Nanobody design against a DUF4115 domain-containing protein

The target was a DUF4115 domain-containing protein from Sphingobacteriaceae, possibly a single domain of it.

Target sequence: MPGFVYLPGEKTQMGLPLRITYNDTDLVYQVNTSPINKTTSELEILLNGETITLQKDERSVWIQQGNGPLIDPELAQALGRSVSLRFRM

Starting nanobody, numbered sequentially: EVQLLESGGGEVQPGGSLRLSCAASGFTFSNAAMSWYRQAPGKQREWVSTILMFGRTKYAESVKGRFTISRDNAKNTLYLQMSSLRAEDTAVYYCAKIVGPSGPTGYGPNTYWGQGTLVTVKP

Here is the predicted structure of the unmutated complex.
Amino acid sequence: MPGFVYLPGEKTQMGLPLRITYNDTDLVYQVNTSPINKTTSELEILLNGETITLQKDERSVWIQQGNGPLIDPELAQALGRSVSLRFRM
Amino acid sequence: EVQLLESGGGEVQPGGSLRLSCAASGFTFSNAAMSWYRQAPGKQREWVSTILMFGRTKYAESVKGRFTISRDNAKNTLYLQMSSLRAEDTAVYYCAKIVGPSGPTGYGPNTYWGQGTLVTVKP
Repeated sequence: MPGFVYLPGEKTQMGLPLRITYNDTDLVYQVNTSPINKTTSELEILLNGETITLQKDERSVWIQQGNGPLIDPELAQALGRSVSLRFRM
Repeated sequence: EVQLLESGGGEVQPGGSLRLSCAASGFTFSNAAMSWYRQAPGKQREWVSTILMFGRTKYAESVKGRFTISRDNAKNTLYLQMSSLRAEDTAVYYCAKIVGPSGPTGYGPNTYWGQGTLVTVKP
């Protein structure tokens, strides 16, 4: 079965694979944050086997937090925007 | 445990070239953001270059066009190819594994550092 379904009250499982284009390359990522709504300001992203934590600041800019490998700030914005669009944040 | 060991430093004439290496272990090297920093006597540690998870490279303005960062994931080794060296490039060069978040210096409190390798460009 491709991907997983997020349901209220269930344990977090590996999220559905999502795609984004970054520097002319298609990347596959997963979102481990649930629920996602208009008040969500922190995302946990699985990218290339690494956990990346993004925090939206007061200017609605996505800033990397946590101990994951540093990613390009432009990629952090692209991921945050992609999640926002797909989950109607 | 994360281990980083720099090598390849030495003395060189102005205009010369050197290649620095950093042997890495204790983490998934291919996924890491890796940087070079340098510190001249009496100065603050200065960012030189970064290579990110998917190969994007960034350079300090003072070294653009002269230095090239690269990595060999099969050998768990980070490189800095330096050319057109100048007296102001004299410093101890440090390999760094960069984790998020980073501050204005390009690194944060959880950065892992090597012991450094000395580059001396003779006047």

All structures and binding outcomes here were predicted by computer from a modelled interface, not measured.

The first mutant, A33S with P101A, ranked better than the start and became the reference. In CDR1, Ser33 kept alanine's packing against target Leu70 and added a hydrogen bond to its backbone. In CDR3, Pro101 had rested on target Gln65, whereas Ala101 lay against target Gly66 and bonded to it backbone to backbone. Serine supplies a hydroxyl and alanine has the amide hydrogen that proline lacks, so either could have helped.

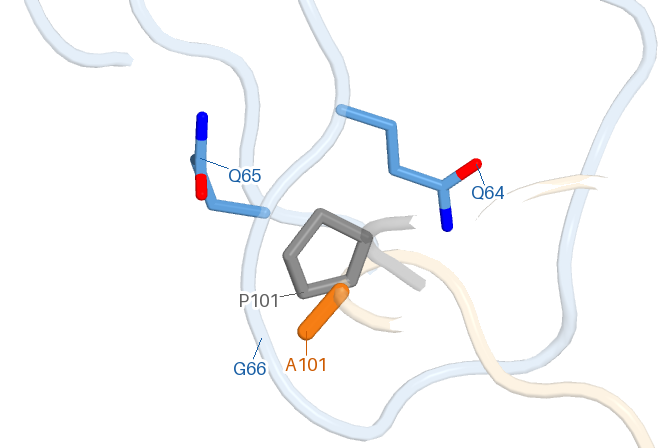
P101A beside target Gln64, Gln65 and Gly66, with the old side chain gray, the new one orange and target residues blue. The close-ups each come from a single predicted structure, whose polar contacts are dashed; the text goes by what most predictions agree on, which may be fewer bonds.

V99S with G100L was predicted to bind far more weakly. Val99 had packed against target Asn67, and Gly100 had shared a backbone hydrogen bond with target Gly68. The mutant could not be placed reliably, so crowding of this target loop by leucine was only a possibility.

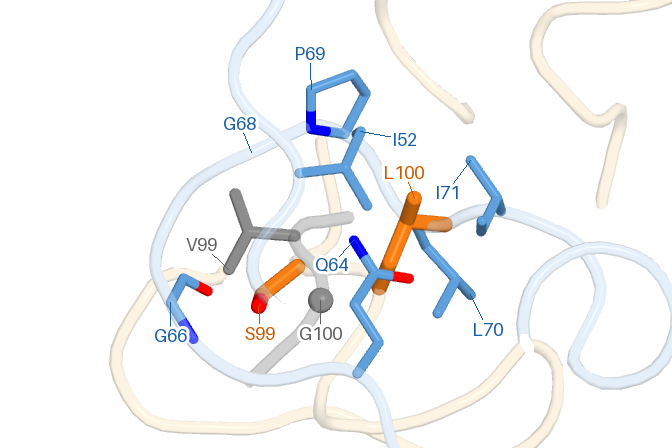
G100L and V99S overlaid on the earlier pose, near target Gln64, Gly68 and Leu70.

K58Y with G100S ranked worse. Ser100 kept the bond to target Gly68, added hydrogen bonds along the neighboring backbone and packed against target Gln64 and Leu70. However, Lys58's salt bridge to target Asp72 gave way to a tyrosine that only grazed target Pro73, and binder Asn31, Leu52 and Met53 lost contacts. Those losses may have outweighed the gains.

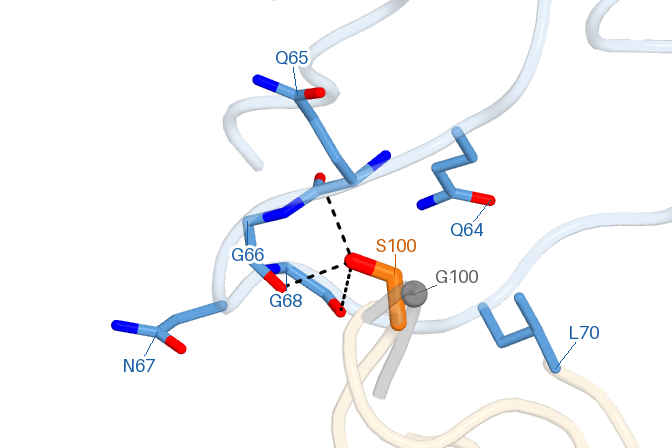
G100S with target Gln64 through Gly68 and Leu70.

Combining T28Y and S33A gave a far worse ranking. Binder position 28 only brushed target Glu50 with either side chain. Ala33 still touched target Leu70 but had no hydroxyl to bond to its backbone, and binder Ile98 also lost its backbone bond there. A looser hold on Leu70 was a plausible cause, though the tyrosine could have contributed.

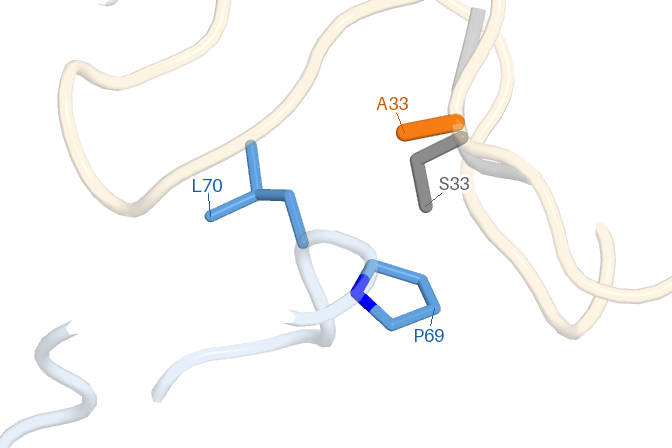
S33A next to target Pro69 and Leu70.

Predicted binding fell sharply with L52D and R56S in CDR2. Leu52 had lain against target Leu70 and Asp72, while Arg56 had formed salt bridges with target Asp72 and Glu74. No dependable structure emerged, but removing a positive charge and adding a negative one near this acidic patch may have been unfavorable.

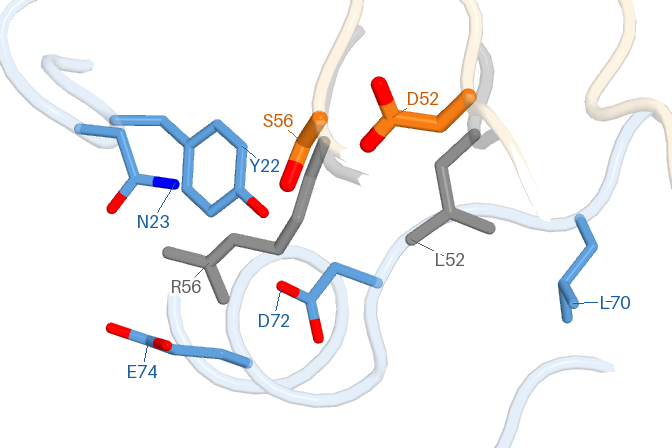
L52D and R56S superimposed on the earlier pose, with target Leu70, Asp72 and Glu74.

The mutant carrying G100S and G103W was predicted to bind more tightly and became the reference. Ser100 retained the backbone bond to target Gly68 and added packing against target Gln64 and Leu70. Trp103 rested on Leu70, which glycine had scarcely reached. Binder Ile98 let go of Leu70, while binder Met53 gained a backbone bond to it and contact with target Ile71. Fuller burial of the hydrophobic leucine may explain the gain, though neither change was tested alone.

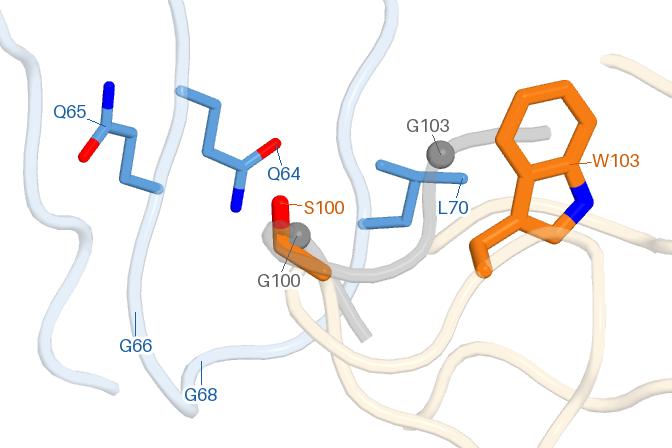
G100S and G103W around target Gln64, Gly68 and Leu70.

N31L with A101P ranked far worse. Asn31 had hydrogen-bonded to target Glu50 and the backbone of target Asn48, and Ala101 to the backbone of target Gly66. Neither a leucine side chain nor a proline backbone can donate a hydrogen bond, a possible explanation for a mutant whose placement was uncertain.

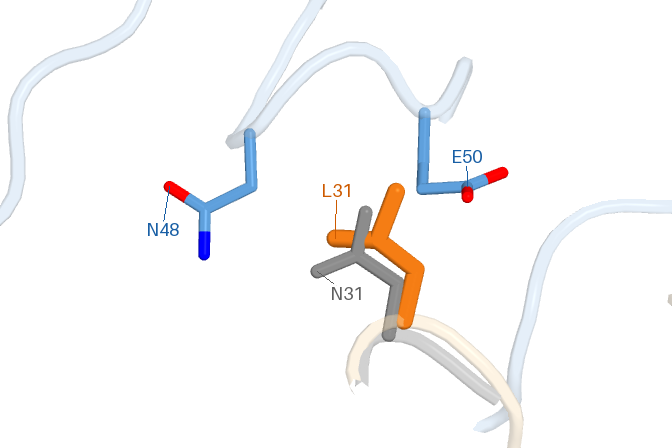
N31L laid over the earlier pose, beside target Asn48 and Glu50.

Pairing N31L with T111S also weakened predicted binding greatly. Leu31 lay against target Asn48 and Glu50 without asparagine's hydrogen bonds, and binder Met53 lost its backbone bond to target Leu70. Binder position 111 had no lasting target contact either way, making leucine at a polar site the likelier cause.

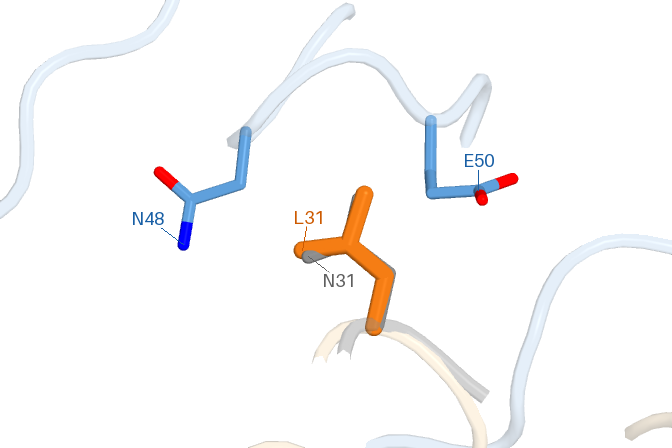
N31L with target Asn48 and Glu50.

M53P with S100G was predicted to bind much more weakly, and its binding mode was unresolved. Met53 had spanned target Asn48, Glu50, Pro69 and Ile71 and bonded to the Leu70 backbone. Proline, short and lacking an amide hydrogen, probably could not do the same, while glycine removed the side chain that had met target Gln64 and Leu70.

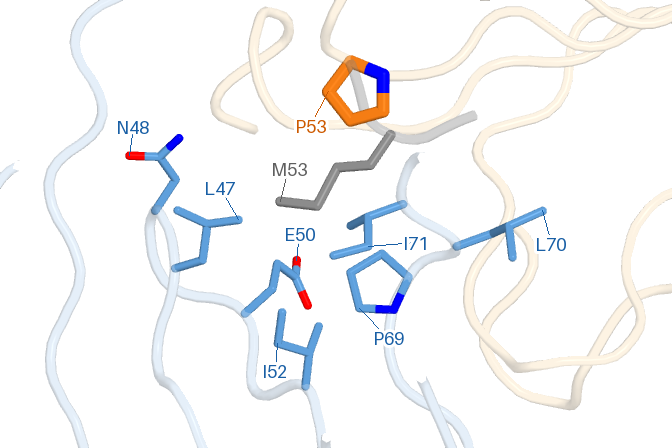
M53P among target Asn48, Glu50, Pro69, Leu70 and Ile71.

N31Y with N110S gave much weaker predicted binding. In the reference, Asn31 had hydrogen-bonded to target Asn48 and Glu50, and Asn110 had bonded to and rested against target Asn67. Tyrosine may have been too bulky for the first site and serine too short for the second, but the modelled complex was too uncertain to tell.

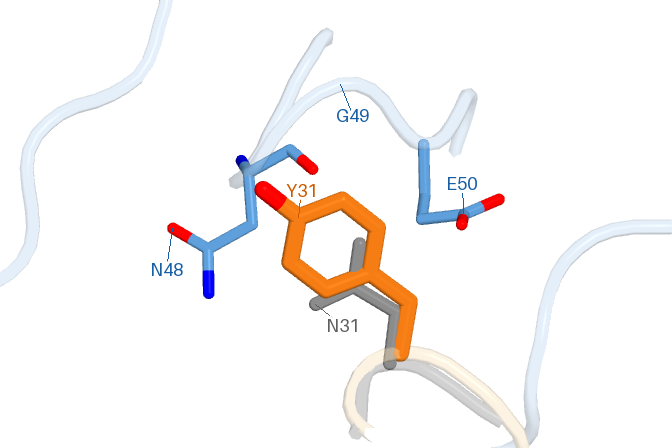
N31Y placed on the earlier pose, beside target Asn48, Gly49 and Glu50.

N31R and S100G together ranked far worse. Arg31 touched target Glu50 but formed no salt bridge to replace asparagine's hydrogen bonds. Gly100 kept only the backbone bond to target Gly68. Gains elsewhere, including a salt bridge from binder Lys58 to target Asp72, apparently did not compensate.

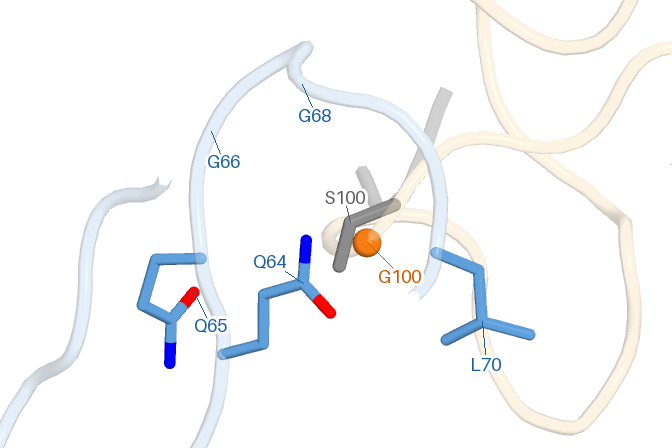
S100G with target Gln64, Gln65, Gly66, Gly68 and Leu70.

The double reversion S33A and S100G ranked worse. Ala33 lost the hydrogen bond to target Leu70 and the contact with target Pro69, and Gly100 lost the packing against target Gln64 and Leu70. Binder Met53 also gave up its backbone bond, suggesting that these small serine side chains helped seat the target loop.

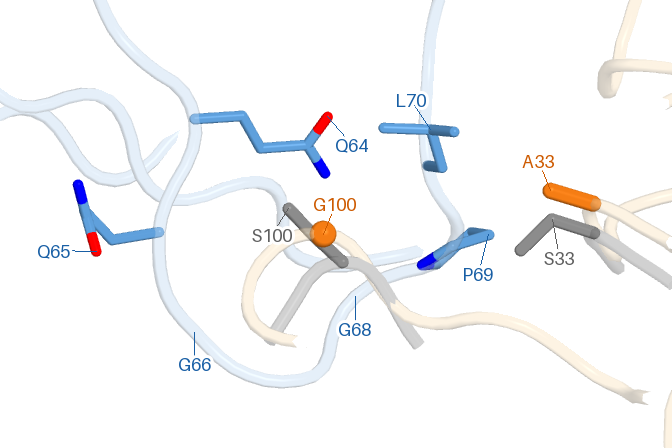
S100G and S33A with target Gln64, Gly68, Pro69 and Leu70.

With R56H and S100N, predicted binding was far weaker. Arg56 had paired with target Asp72 and Glu74, and Ser100 had fitted against target Gln64 and Leu70. Histidine is shorter than arginine and mostly neutral, and asparagine may have been too large for serine's place, but there was no trustworthy structure to check either idea.

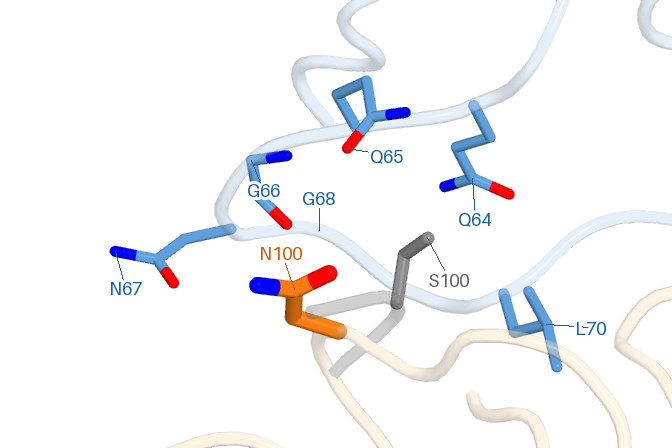
S100N near target Gln64, Gly68 and Leu70.

R56D with A101N ranked about level with the reference, which was retained. Asp56 gave up the salt bridges and put a negative charge near target Asp72. Asn101 kept alanine's contacts with target Gly66 and added a hydrogen bond to its backbone. The effects may have cancelled, or the salt bridges may have mattered less than they appeared to.

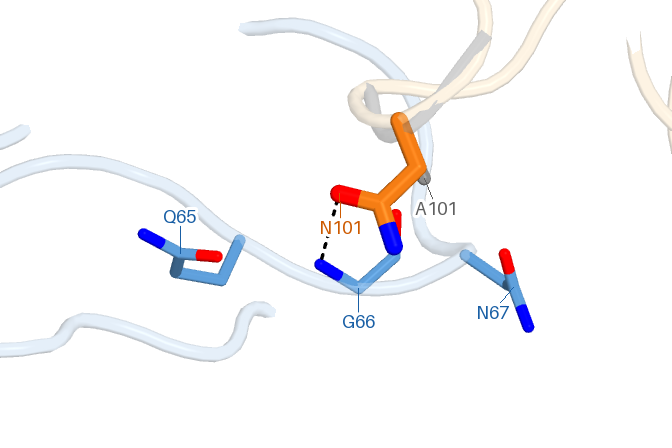
A101N beside target Gln65, Gly66 and Asn67.

N31Y combined with A101P ranked far worse and yielded no reliable complex. The reference's hydrogen bonds from Asn31 to target Asn48 and Glu50, and from Ala101 to target Gly66, were probably hard to maintain with a bulky aromatic ring and a proline.

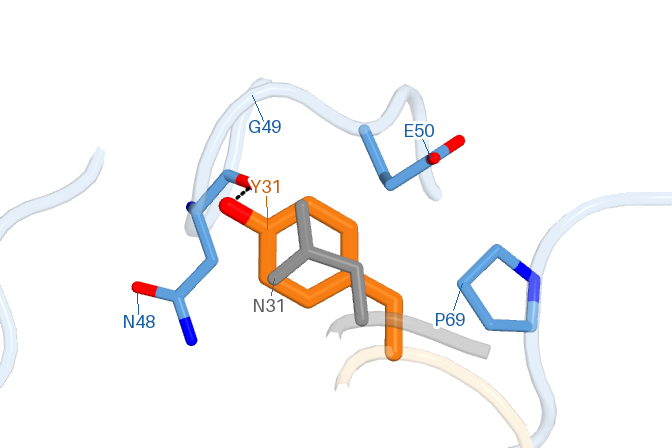
N31Y near target Asn48, Gly49, Glu50 and Pro69.

V99Q and A101Y lowered predicted binding considerably. Val99 had packed against target Asn67 and Gly68; Gln99 left Asn67 and hydrogen-bonded to the Gly68 backbone. Tyr101 preserved the contacts with target Gly66 and also reached Asn67. These contacts did not explain the drop.

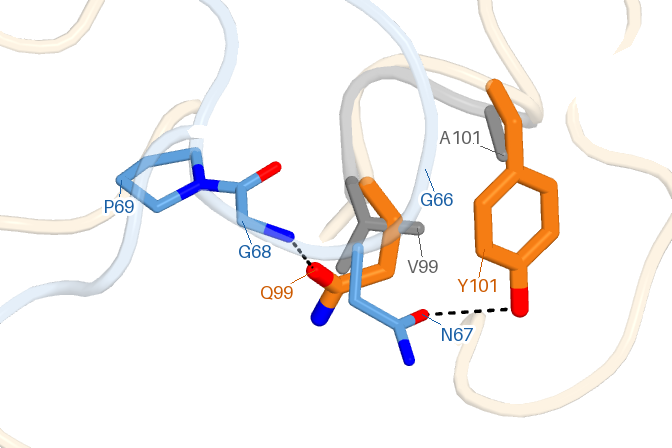
V99Q and A101Y along target Gly66 through Pro69.

The mutant with S33G and L52V ranked far worse. Gly33 hardly reached target Leu70, losing serine's hydrogen bond and packing. Val52 stayed on Leu70 but exchanged target Asp72 for Ile71, which binder Phe54 no longer touched. The result fitted a role for the Ser33 hydroxyl without isolating it.

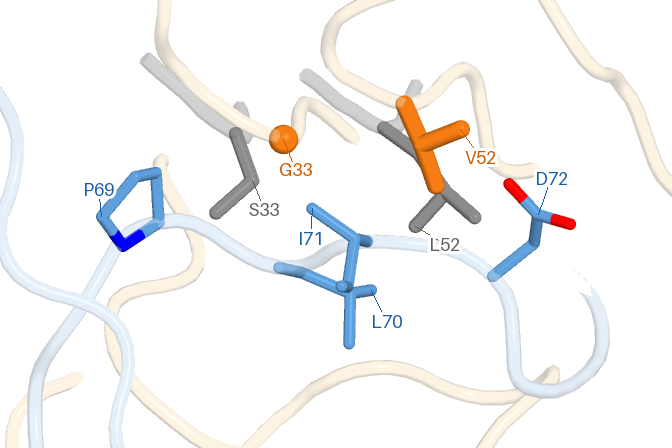
L52V and S33G beside target Pro69 through Asp72.

F29V with K58Y was predicted to bind more tightly and became the reference. Neither residue at binder position 29 contacted the target consistently, nor by now did Lys58, so tyrosine displaced no salt bridge this time. Tyr58 only skimmed target Pro73, and binder Asn31 lost its contacts with target Asn48 and Glu50. The contacts left the improvement unexplained.

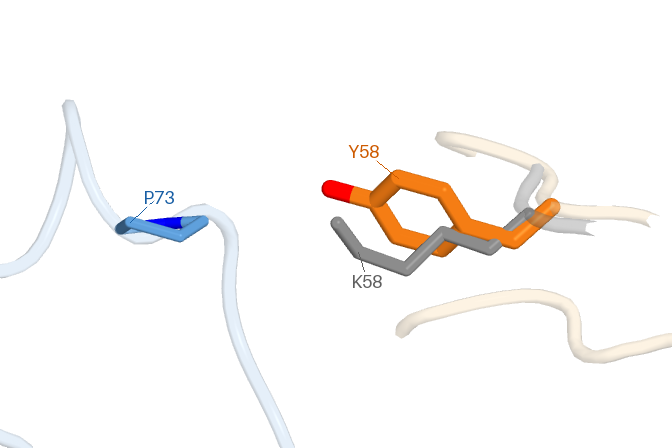
K58Y next to target Pro73.

That mutant was the best design overall, carrying F29V, A33S, K58Y, G100S, P101A and G103W. It ranked far better than the start, with a confidently predicted interface.

Final sequence: EVQLLESGGGEVQPGGSLRLSCAASGFTVSNASMSWYRQAPGKQREWVSTILMFGRTYYAESVKGRFTISRDNAKNTLYLQMSSLRAEDTAVYYCAKIVSASWPTGYGPNTYWGQGTLVTVKP

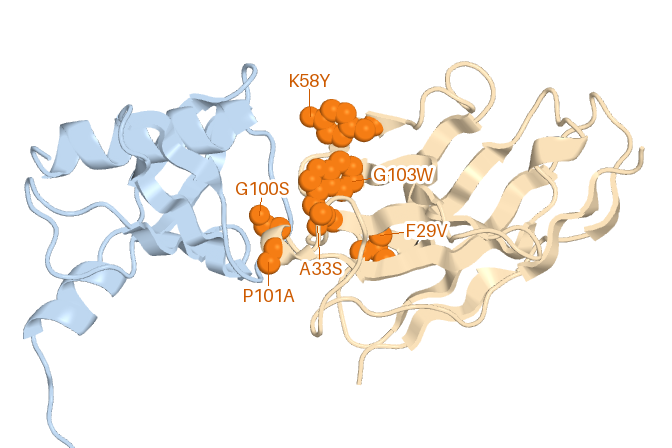
The final complex, with the target pale blue, the binder pale orange and side chains that differ from the start as orange spheres.

The predictions favored a binder that gripped the target from Gln64 to Ile71 through backbone hydrogen bonds and packing around Leu70. On the binder, that meant small hydroxyl-bearing serines at 33 and 100, a free backbone amide at 101, and hydrophobic side chains in Leu52, Met53 and Trp103. Binder Val99 and Asn110 held target Asn67, while binder Phe54, never varied, covered target Leu27, Leu47, Ile71 and Leu75. Binder Arg56 complemented target Asp72 and Glu74, though its charge was dispensable alongside A101N.

The predictions disfavored mutants with alanine or glycine in place of Ser33, anything larger than serine at 100, proline at 53 or 101, or the tested replacements of Leu52, Val99 and Asn110. They also favored keeping Asn31 over leucine, tyrosine or arginine, despite its absence from the final interface. Because changes came in pairs, each single-position preference remained an inference.